Changes to a nanobody directed at a universal stress protein

The target is a universal stress protein from Chloroflexota: MATSKQLKVLKVPFNRVIAVVTDDPSDIHTVTRAADIVRVERGHLFIIYVIKVARSLPLDAEVDDQLARGEQILNRSERLARLPRSDIDTQLLQARETGPAVIHEVITRDADAVVIGASYPREYGPFSLGKDIPYILEHAPCDVILWREHNSAERTQGRISRSGRI

The starting nanobody, numbered sequentially along its chain: EVQLVESGGGLVQPGGSLRLSCAASGYPFGLYDFGWYRQAPGKGREFVAAINPYGDTDYADSVKGRFTISRDNSKNTVYLQMNSLRAEDTAVYYCAAEGVTGYTAAYWGQGTQVTVSS

A model of the two together, with the target as the first chain:
């Protein structure tokens, strides 16, 4: 008889997944959903945080405060993923723009999916996803998974009984 | 790796126009910030204009309103439209691609001469 794994692979599984964290509340779901995807087939998760470097500075400038913050974000994200250490890597990058840096990493790591989170921060004027998310959606040479949590603050506080059944 | 080849330079009278092209080869063109720089005899290389993957542009004060940078990702080409040219615009113009991250190499073209004289 067919095993249960045949039912789980009705689609090509994602084996090399990038999760992009941005130091915003959506990071929690970005990481945990990417980890859930990777766990299905014992794939590999790459968690990436991009420090945007102003044009007034060299691209490789030493930005110690931002480096320290990025390491904190990546360390927290790695713990949230709850994957074996052999199945996860984190990367802190410096770039002018997040979108192109993410695409570069997709190519370099031969990723078959990238997971990005979205929240709806309202600025004056109409809704916008900014420039990075649309750029990644348009240009990534892999599958893109956009996770938009309806209300991330309430979900974080109110839904801890999961246990993977969301 | 990226290779950059400039073209479109030449001799032009003051007040005239030229359009420089920078043909890039090598994947991935769309990820790079591109810039134009120029170097007059006896001077250092100076920034002229830049354009990022999102199409945002930046210009040196000396060329604002006269020069326009653009890119065409379908042709892997960056342009510099130079209008209202002045004698002080005489220089070798270089196209450059900045690395995508702090760990990615930068690339430079070999340059094209622009001469503005009456």
């Amino acid at each position: 008889m067919a095993t249960s794994k045949q039912l789980k692979v009705l689609k090509v599984p994602f084996n090399r997944v990038i999760a992009v964290v941005t130091d915003d509340p959506s990071d929690i779901h970005t990481v945990t959903r990417a980890a859930d995807i990777v766990r299905v087939e014992r794939g590999h998760l790459f968690i990436i945080y991009v420090i945007k470097v102003a044009r007034s500075l060299p691209l490789d400038a030493e930005v110690d405060d931002q480096l320290a913050r990025g390491e904190q974000i990546l360390n927290r994200s790695e713990r949230l993923a709850r994957l074996p250490r052999s199945d996860i890597d984190t990367q802190l990058l410096q770039a002018r723009e997040t979108g192109p840096a993410v695409i570069h990493e997709v190519i370099t790591r031969d990723a078959d999916a990238v997971v990005i989170g979205a929240s709806y921060p309202r600025e004056y004027g109409p809704f916008s996803l900014g420039k990075d998310i649309p750029y990644i959606l348009e240009h990534a040479p892999c599958d893109v998974i956009l996770w938009r949590e309806h209300n991330s603050a309430e979900r974080t506080q109110g839904r801890i009984s999961r246990s993977g059944r969301i | 790796e990226v290779q950059l080849v400039e073209s479109g330079g030449g001799l032009v009278q003051p007040g005239g126009s030229l359009r420089l092209s920078c043909a890039a080869s090598g994947y991935p063109f769309g990820l790079y910030d591109f810039g134009w720089y120029r170097q007059a005899p006896g001077k250092g290389r100076e920034f002229v204009a830049a354009i990022n993957p999102y199409g945002d542009t930046d210009y040196a004060d000396s060329v604002k309103g006269r020069f326009t940078i653009s890119r065409d990702n379908s042709k892997n080409t960056v342009y510099l439209q130079m209008n209202s040219l002045r004698a002080e615009d005489t220089a070798v113009y270089y196209c450059a691609a900045e690395g995508v991250t702090g760990y990615t190499a930068a690339y430079w073209g070999q340059g094209t001469q622009v001469t503005v004289s009456s």

All structures and binding changes described here are computed predictions, not experimental observations.

1. The first variant is Y27F+L31A. In the binder's CDR1, Tyr27 rests against target Ile107, while Leu31 nestles among target Pro100, Ile103, His104 and Tyr135. The variant is predicted to bind far less tightly than the starting design, which remains the current lead. Phe27 has no lasting contact, and Ala31 only grazes Pro100 and Tyr135. Alanine probably leaves this largely hydrophobic patch underfilled, although either change could contribute.

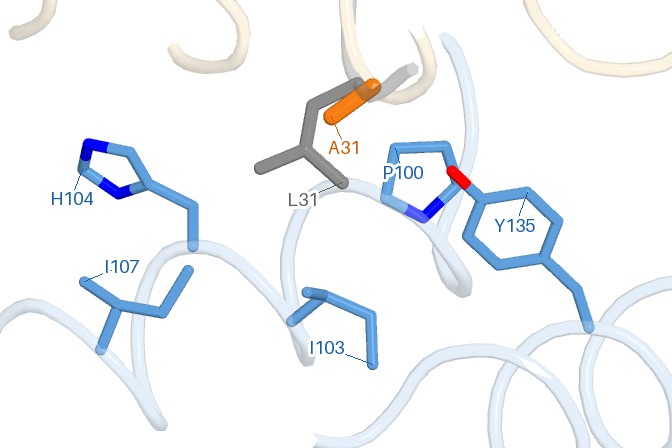
L31A near target Pro100, Ile103, His104 and Tyr135, with the old side chain gray, the new one orange and target residues blue. Only one of the repeated predictions is pictured each time, with dashes for its possible hydrogen bonds; the text counts only contacts that most of the models share.

2. P53S+E98Y replaces binder Pro53, which lies against target Pro100 and Tyr135, and binder Glu98, which touches target Leu59 and forms a salt bridge with Arg96. Following these changes, predicted binding is greatly reduced. No reliable binding arrangement emerges, so the loss of ring packing and of a charge pair are only possible explanations.

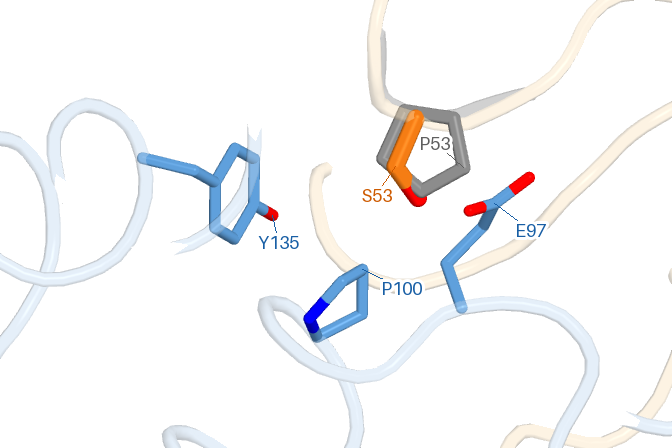
P53S with target Glu97, Pro100 and Tyr135.

3. L31Y+T101S alters binder Leu31, in the patch around target Pro100, and binder Thr101, which skims target Leu59, Gln94 and nearby residues. In this variant, modelled recognition of the target is much poorer. Tyr31 meets target Ile103 and Ile107 but gives up Pro100, His104 and Tyr135, while Ser101 stays peripheral. The aromatic ring may be too bulky for the space leucine fills.

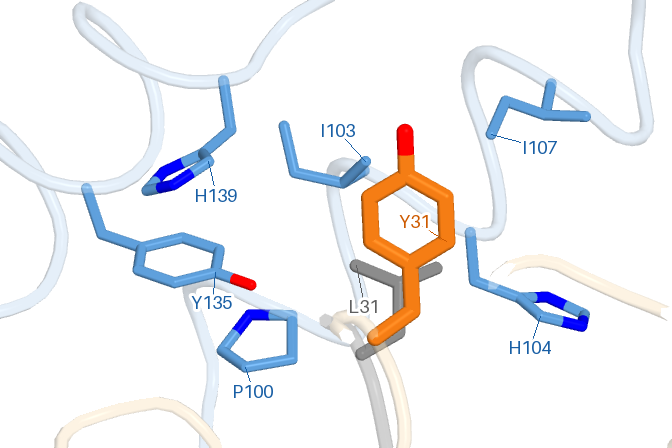
L31Y with target Pro100, Ile103, His104, Ile107 and Tyr135.

4. L31Y+E98D combines the same replacement of Leu31 with a shortening of binder Glu98, the partner of target Leu59 and Arg96. Computed affinity turns out far lower. Asp98 keeps the salt bridge but not the packing, Tyr31 makes only glancing contacts, and binder Tyr27 leaves target Ile107. Tyr31, shared with the previous variant, is the likelier cause, though it is never tested alone.

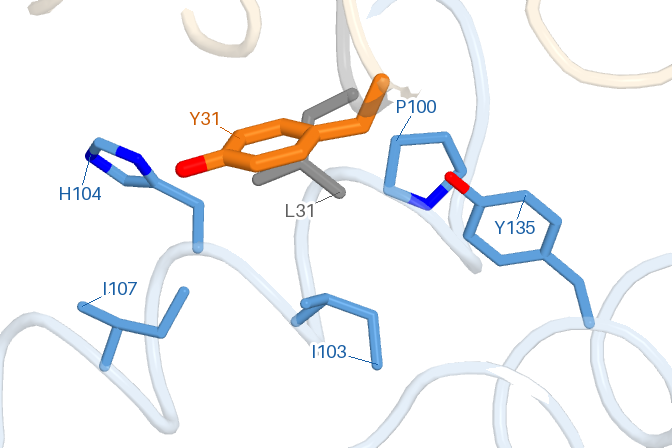
L31Y beside target Pro100, Ile107 and Tyr135.

5. P53G+T104S removes the binder proline that meets target Pro100 and Tyr135, and trims binder Thr104, which brushes target His104. The prediction classes the pair as strongly affinity-reducing. The binder cannot be placed with confidence, so no contacts explain the result. Both replacements of Pro53 end this way, suggesting that its rigid ring helps shape CDR2.

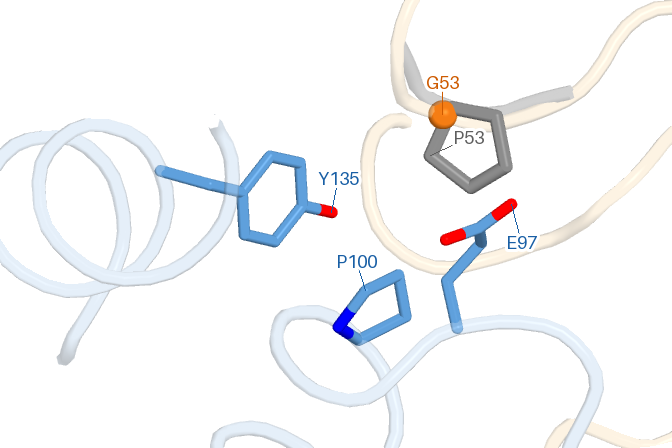
P53G with target Glu97, Pro100 and Tyr135.

6. G30V+Y103F changes binder Gly30, whose backbone hydrogen-bonds to target Tyr135, and binder Tyr103, which leans on target Leu93. The modelled interaction benefits, and this variant becomes the current lead. Val30 keeps the backbone bond and adds packing against target His139. Phe103 has no persistent contact, and binder Tyr27 slips off target Ile107. The added nonpolar surface of valine plausibly supplies the gain, but the two changes are not separated.

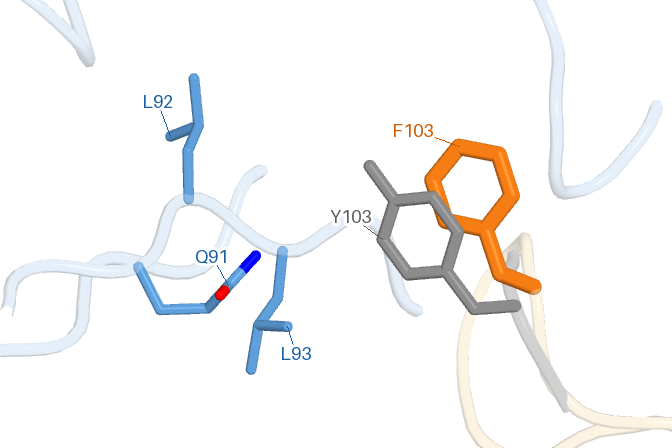
Y103F with target Gln91, Leu92 and Leu93.

7. T101I+T104D changes two lightly engaged CDR3 threonines: both graze target His104, and Thr101 also skims target Leu59, Gln94 and Ala95. The variant is expected to bind about as tightly as the current lead, which is retained. Ile101 packs against target Ala101 and His104, and Asp104 hydrogen-bonds to that histidine. Binder Tyr27 meanwhile loses the hydrogen bond it makes to His104 in the current lead, so gains and losses may cancel.

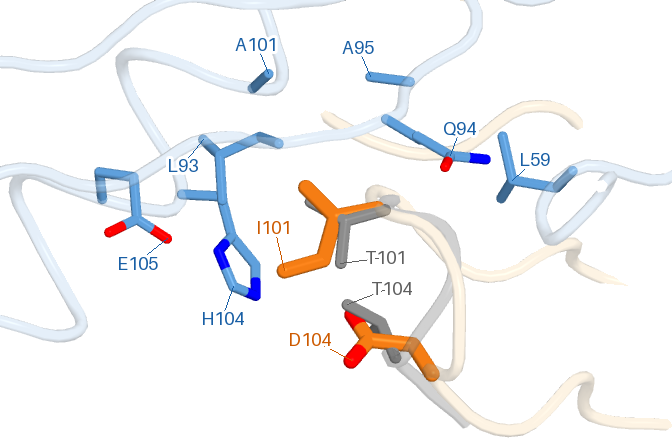
T101I+T104D with target Leu59, Gln94, Ala101 and His104.

8. T101I+G102P again replaces the loosely held Thr101, along with binder Gly102, which forms a backbone-to-backbone hydrogen bond with target Gln94. Predicted binding is sharply reduced. Ile101 packs as before, and Pro102 touches target Leu59 and Gln94, but the bond to Gln94 disappears, as does the salt bridge from binder Glu98 to target Arg96. Proline lacks an amide hydrogen and restricts the backbone, so it probably disrupts pairing with the target strand.

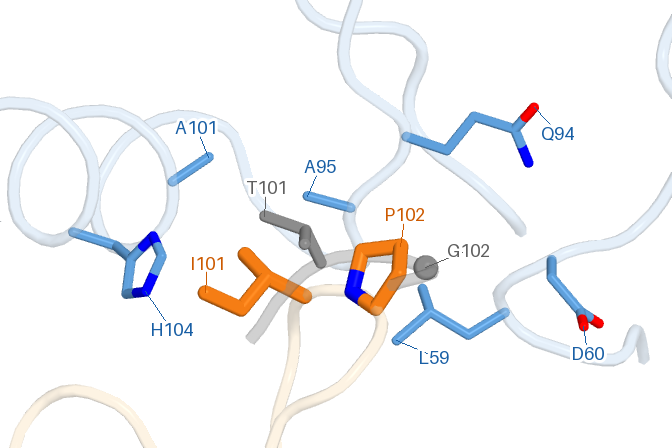
T101I+G102P with target Leu59, Gln94, Ala101 and His104.

9. Y54F+E98N removes a hydroxyl and a charge. Binder Tyr54 lies against target Glu97, Pro100, Lys131 and Tyr135 and hydrogen-bonds to Asp132 and the Gly99 backbone. Binder Glu98 pairs with target Arg55 and Arg96 in the current lead. Modelled recognition is much poorer. Phe54 loses both hydrogen bonds and the Pro100 contact, and Asn98 finds no stable partner. Either set of lost polar interactions could account for the decline.

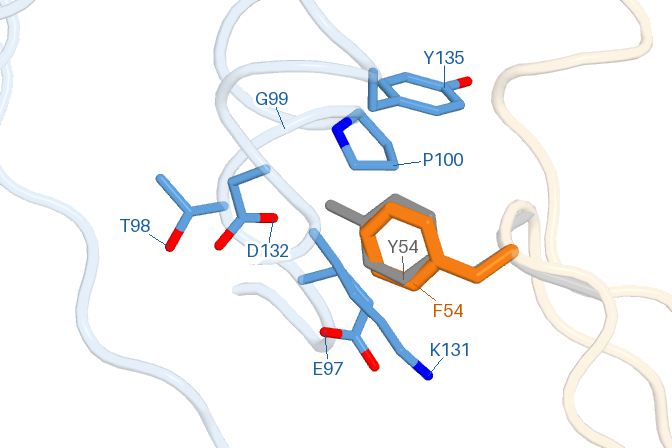
Y54F with target Gly99, Pro100, Lys131, Asp132 and Tyr135.

10. Y27G+Y54R replaces binder Tyr27, which packs against and hydrogen-bonds to target His104, and binder Tyr54, which links target Gly99 and Asp132. Computed affinity comes out far lower. No dependable structure is obtained, leaving the cause uncertain. Glycine offers no side chain for packing, and arginine might be unwelcome beside the positive charge of target Lys131.

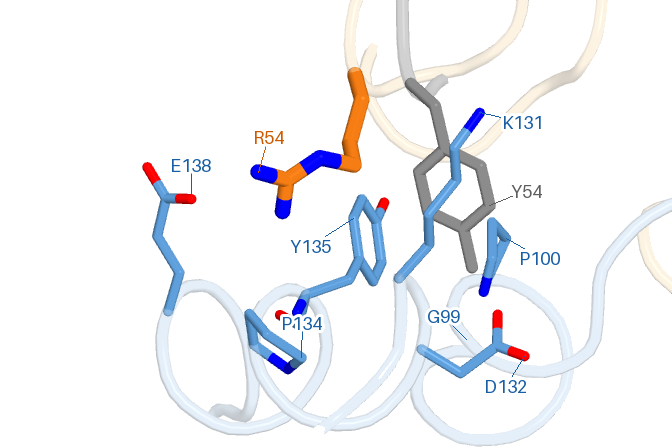
Y54R with target Gly99, Lys131, Asp132 and Tyr135.

11. D33T+G102N changes binder Asp33, salt-bridged to target Arg55, and binder Gly102, bonded through its backbone to target Gln94. The pair is predicted to be affinity-enhancing and joins G30V+Y103F in the current lead. Thr33 only brushes Arg55. Asn102 preserves the backbone bond, adds another hydrogen bond to the Gln94 backbone and fits against target Leu59, Asp60 and Gln94. Binder Tyr27 also regains target Ile107. These contacts may outweigh the lost salt bridge, though neither change can be credited alone.

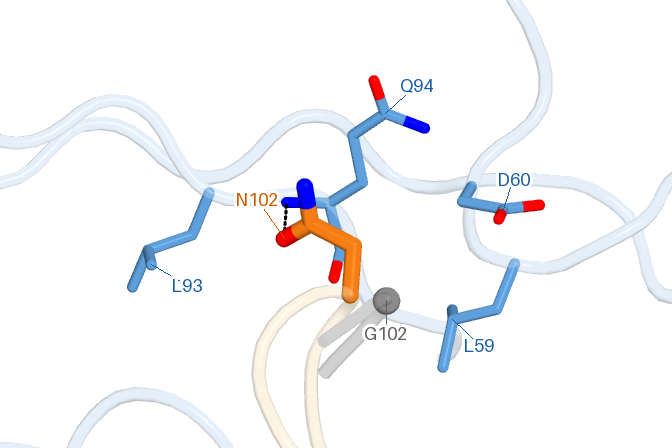
G102N with target Leu59, Asp60, Leu93 and Gln94.

12. E98D+F103S shortens binder Glu98, paired with target Arg55 and Arg96, and replaces binder Phe103, which now rests on target Leu93. The modelled interaction is essentially unaffected, and the current lead stands. Asp98 holds only Arg96, and Ser103 makes no steady contact. Binder Asp58 takes up a salt bridge with Arg55, which may compensate, and the Leu93 contact appears dispensable.

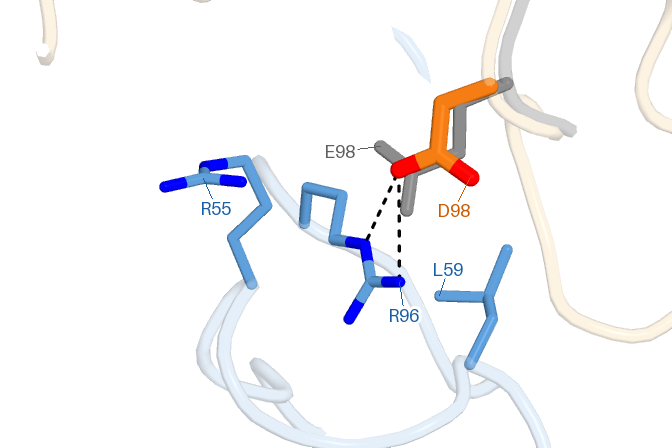
E98D with target Arg55, Leu59 and Arg96.

13. N102L+T104E replaces binder Asn102, set against target Leu59, Asp60 and Gln94, and binder Thr104, now hydrogen-bonded to target His104. The variant is predicted to bind far less tightly than the current lead. Leu102 retains the backbone pairing but loses Leu59 and the extra bond to Gln94. Glu104 merely grazes the histidine, and binder Tyr27 also stops hydrogen-bonding to it. Simultaneous losses at the strand and the helix may explain the large drop.

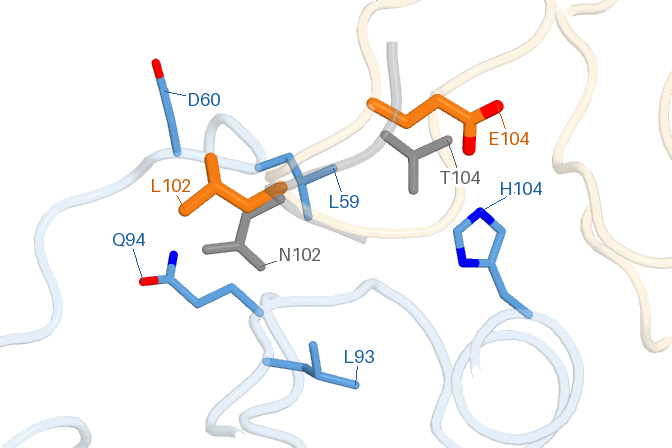
N102L+T104E with target Leu59, Asp60, Gln94 and His104.

14. N102A+F103Y removes the binder amide that bonds to target Gln94 and restores a hydroxyl to the ring lying on target Leu93. Predicted binding is about unaltered, so neither change is kept. Ala102 maintains the backbone bond and touches target Leu59 and Asp60, Tyr103 stays on Leu93, and binder Glu98 regains Leu59. The side-chain hydrogen bond of asparagine therefore seems inessential.

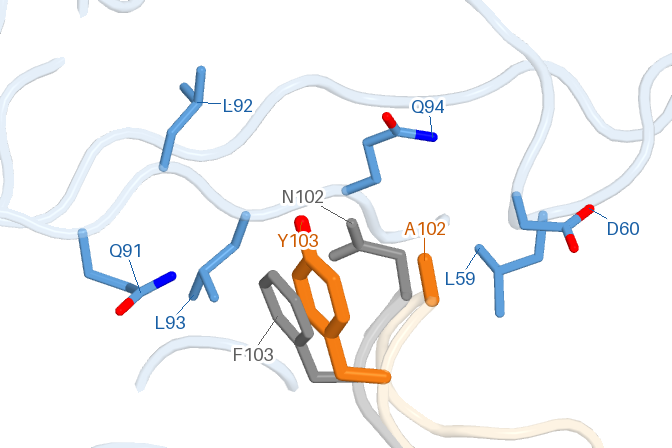
N102A+F103Y with target Leu59, Asp60, Leu93 and Gln94.

15. L31F+Y54S enlarges binder Leu31 and shrinks binder Tyr54, both of which contact target Pro100 and Tyr135. Modelled recognition is much poorer. Phe31 packs only against target Ile103 and Ile107, and Ser54 offers just a hydrogen bond to target Glu97. Binder Tyr27 and Val30 lose contacts too. An aromatic ring at position 31 probably unsettles CDR1, while serine cannot span the site that tyrosine occupies.

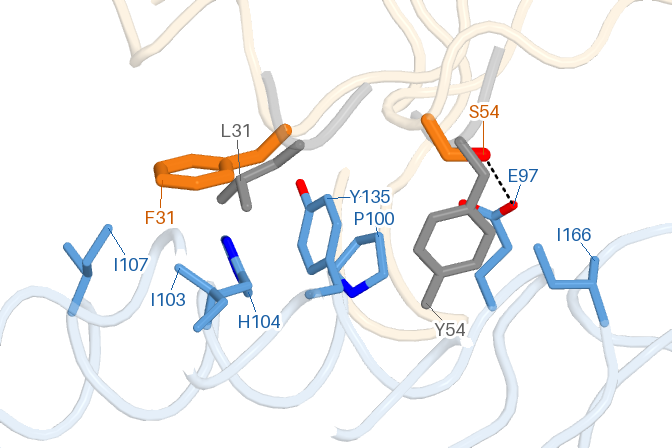
L31F+Y54S with target Glu97, Pro100, Ile103, Ile107 and Tyr135.

16. Y54T+D58S replaces binder Tyr54, with its bonds to target Gly99 and Asp132, and binder Asp58, which lightly touches target Arg55. Computed affinity turns out lower. Thr54 keeps only target Tyr135, Ser58 has no lasting contact, and binder Thr33 gains a hydrogen bond to Arg55. Losing the reach and ring surface of tyrosine is the likelier cause.

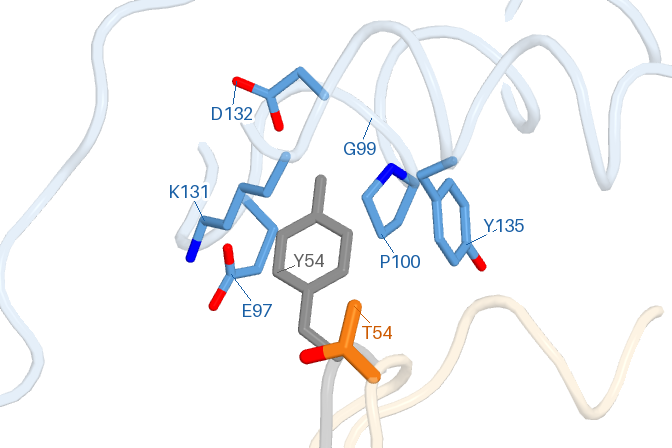
Y54T with target Gly99, Pro100, Asp132 and Tyr135.

17. T101I+N102R changes binder Thr101, now against target Ala101, and binder Asn102, beside target Leu59, Asp60 and Gln94. The prediction is roughly affinity-neutral, and the current lead is retained. Ile101 adds contact with target His104. Arg102 keeps the backbone pairing, hydrogen-bonds to the Asp60 backbone and forms a salt bridge with target Glu62, but gives up Leu59 and the extra Gln94 bond. Those losses, and the cost of ordering a long charged side chain, may offset the gains.

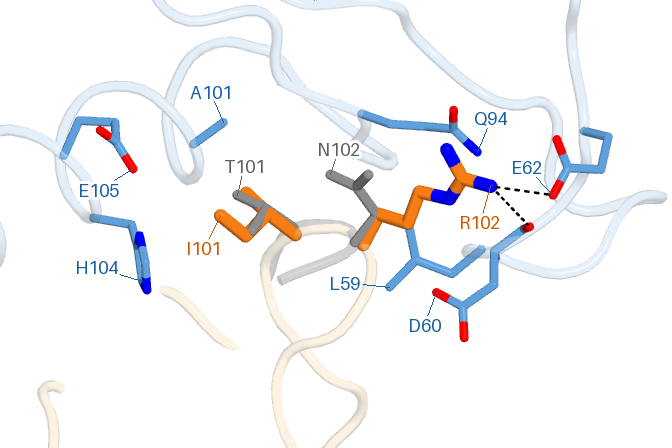
T101I+N102R with target Asp60, Glu62, Gln94, Ala101 and His104.

18. N52S+N102L replaces two binder asparagines, Asn52 hydrogen-bonded to target Glu97 and Asn102 to target Gln94. The modelled interaction suffers. Ser52 has no stable partner, and Leu102 again keeps the backbone pairing without the side-chain bond. Binder Tyr27 loses its bond to target His104, and binder Phe103 leaves target Leu93. Serine may be too short to reach Glu97, and leucine may fit poorly, but their effects cannot be separated.

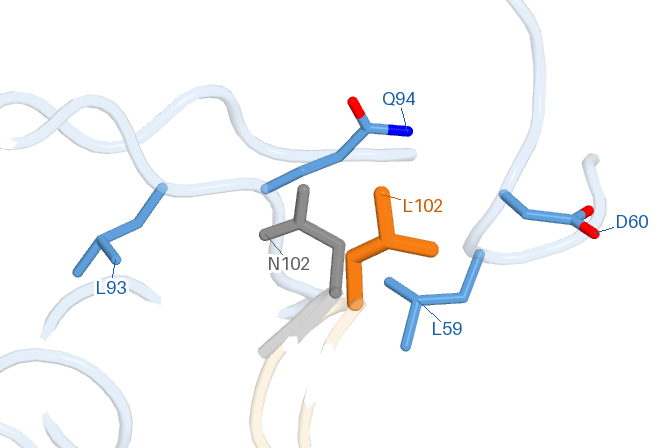
N102L with target Leu59, Asp60, Leu93 and Gln94.

The best design overall is variant 11, which carries G30V+D33T+G102N+Y103F. Its interface is confidently modelled, and it is predicted to bind far better than the starting nanobody.

Final sequence: EVQLVESGGGLVQPGGSLRLSCAASGYPFVLYTFGWYRQAPGKGREFVAAINPYGDTDYADSVKGRFTISRDNSKNTVYLQMNSLRAEDTAVYYCAAEGVTNFTAAYWGQGTQVTVSS

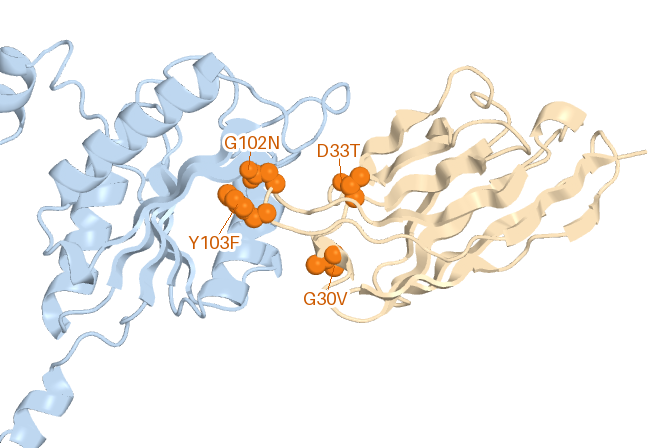
The whole final complex, with the target pale blue, the binder pale orange and side chains that differ from the start as orange spheres.

The predictions favor a binder that covers the helical surface around target Pro100 and Tyr135 with an aliphatic Leu31, a rigid Pro53 and a Tyr54 that both packs and hydrogen-bonds to target Gly99 and Asp132. Every variant altering one of these three fares worse, although always alongside a second change. Around them, the favored design places Val30 against target His139, Tyr27 and Thr104 at target His104, and Asn52 at target Glu97.

In CDR3, the predictions favor an acidic residue at position 98 facing target Arg96, and a backbone at position 102 that can pair with target Gln94. Asparagine serves there, with alanine and arginine comparable in the combinations tried, while binder positions 101 and 103 appear permissive. The predictions argue against alanine or aromatic rings at 31, replacing Pro53 or Tyr54, removing the charge at 98, and proline or leucine at 102.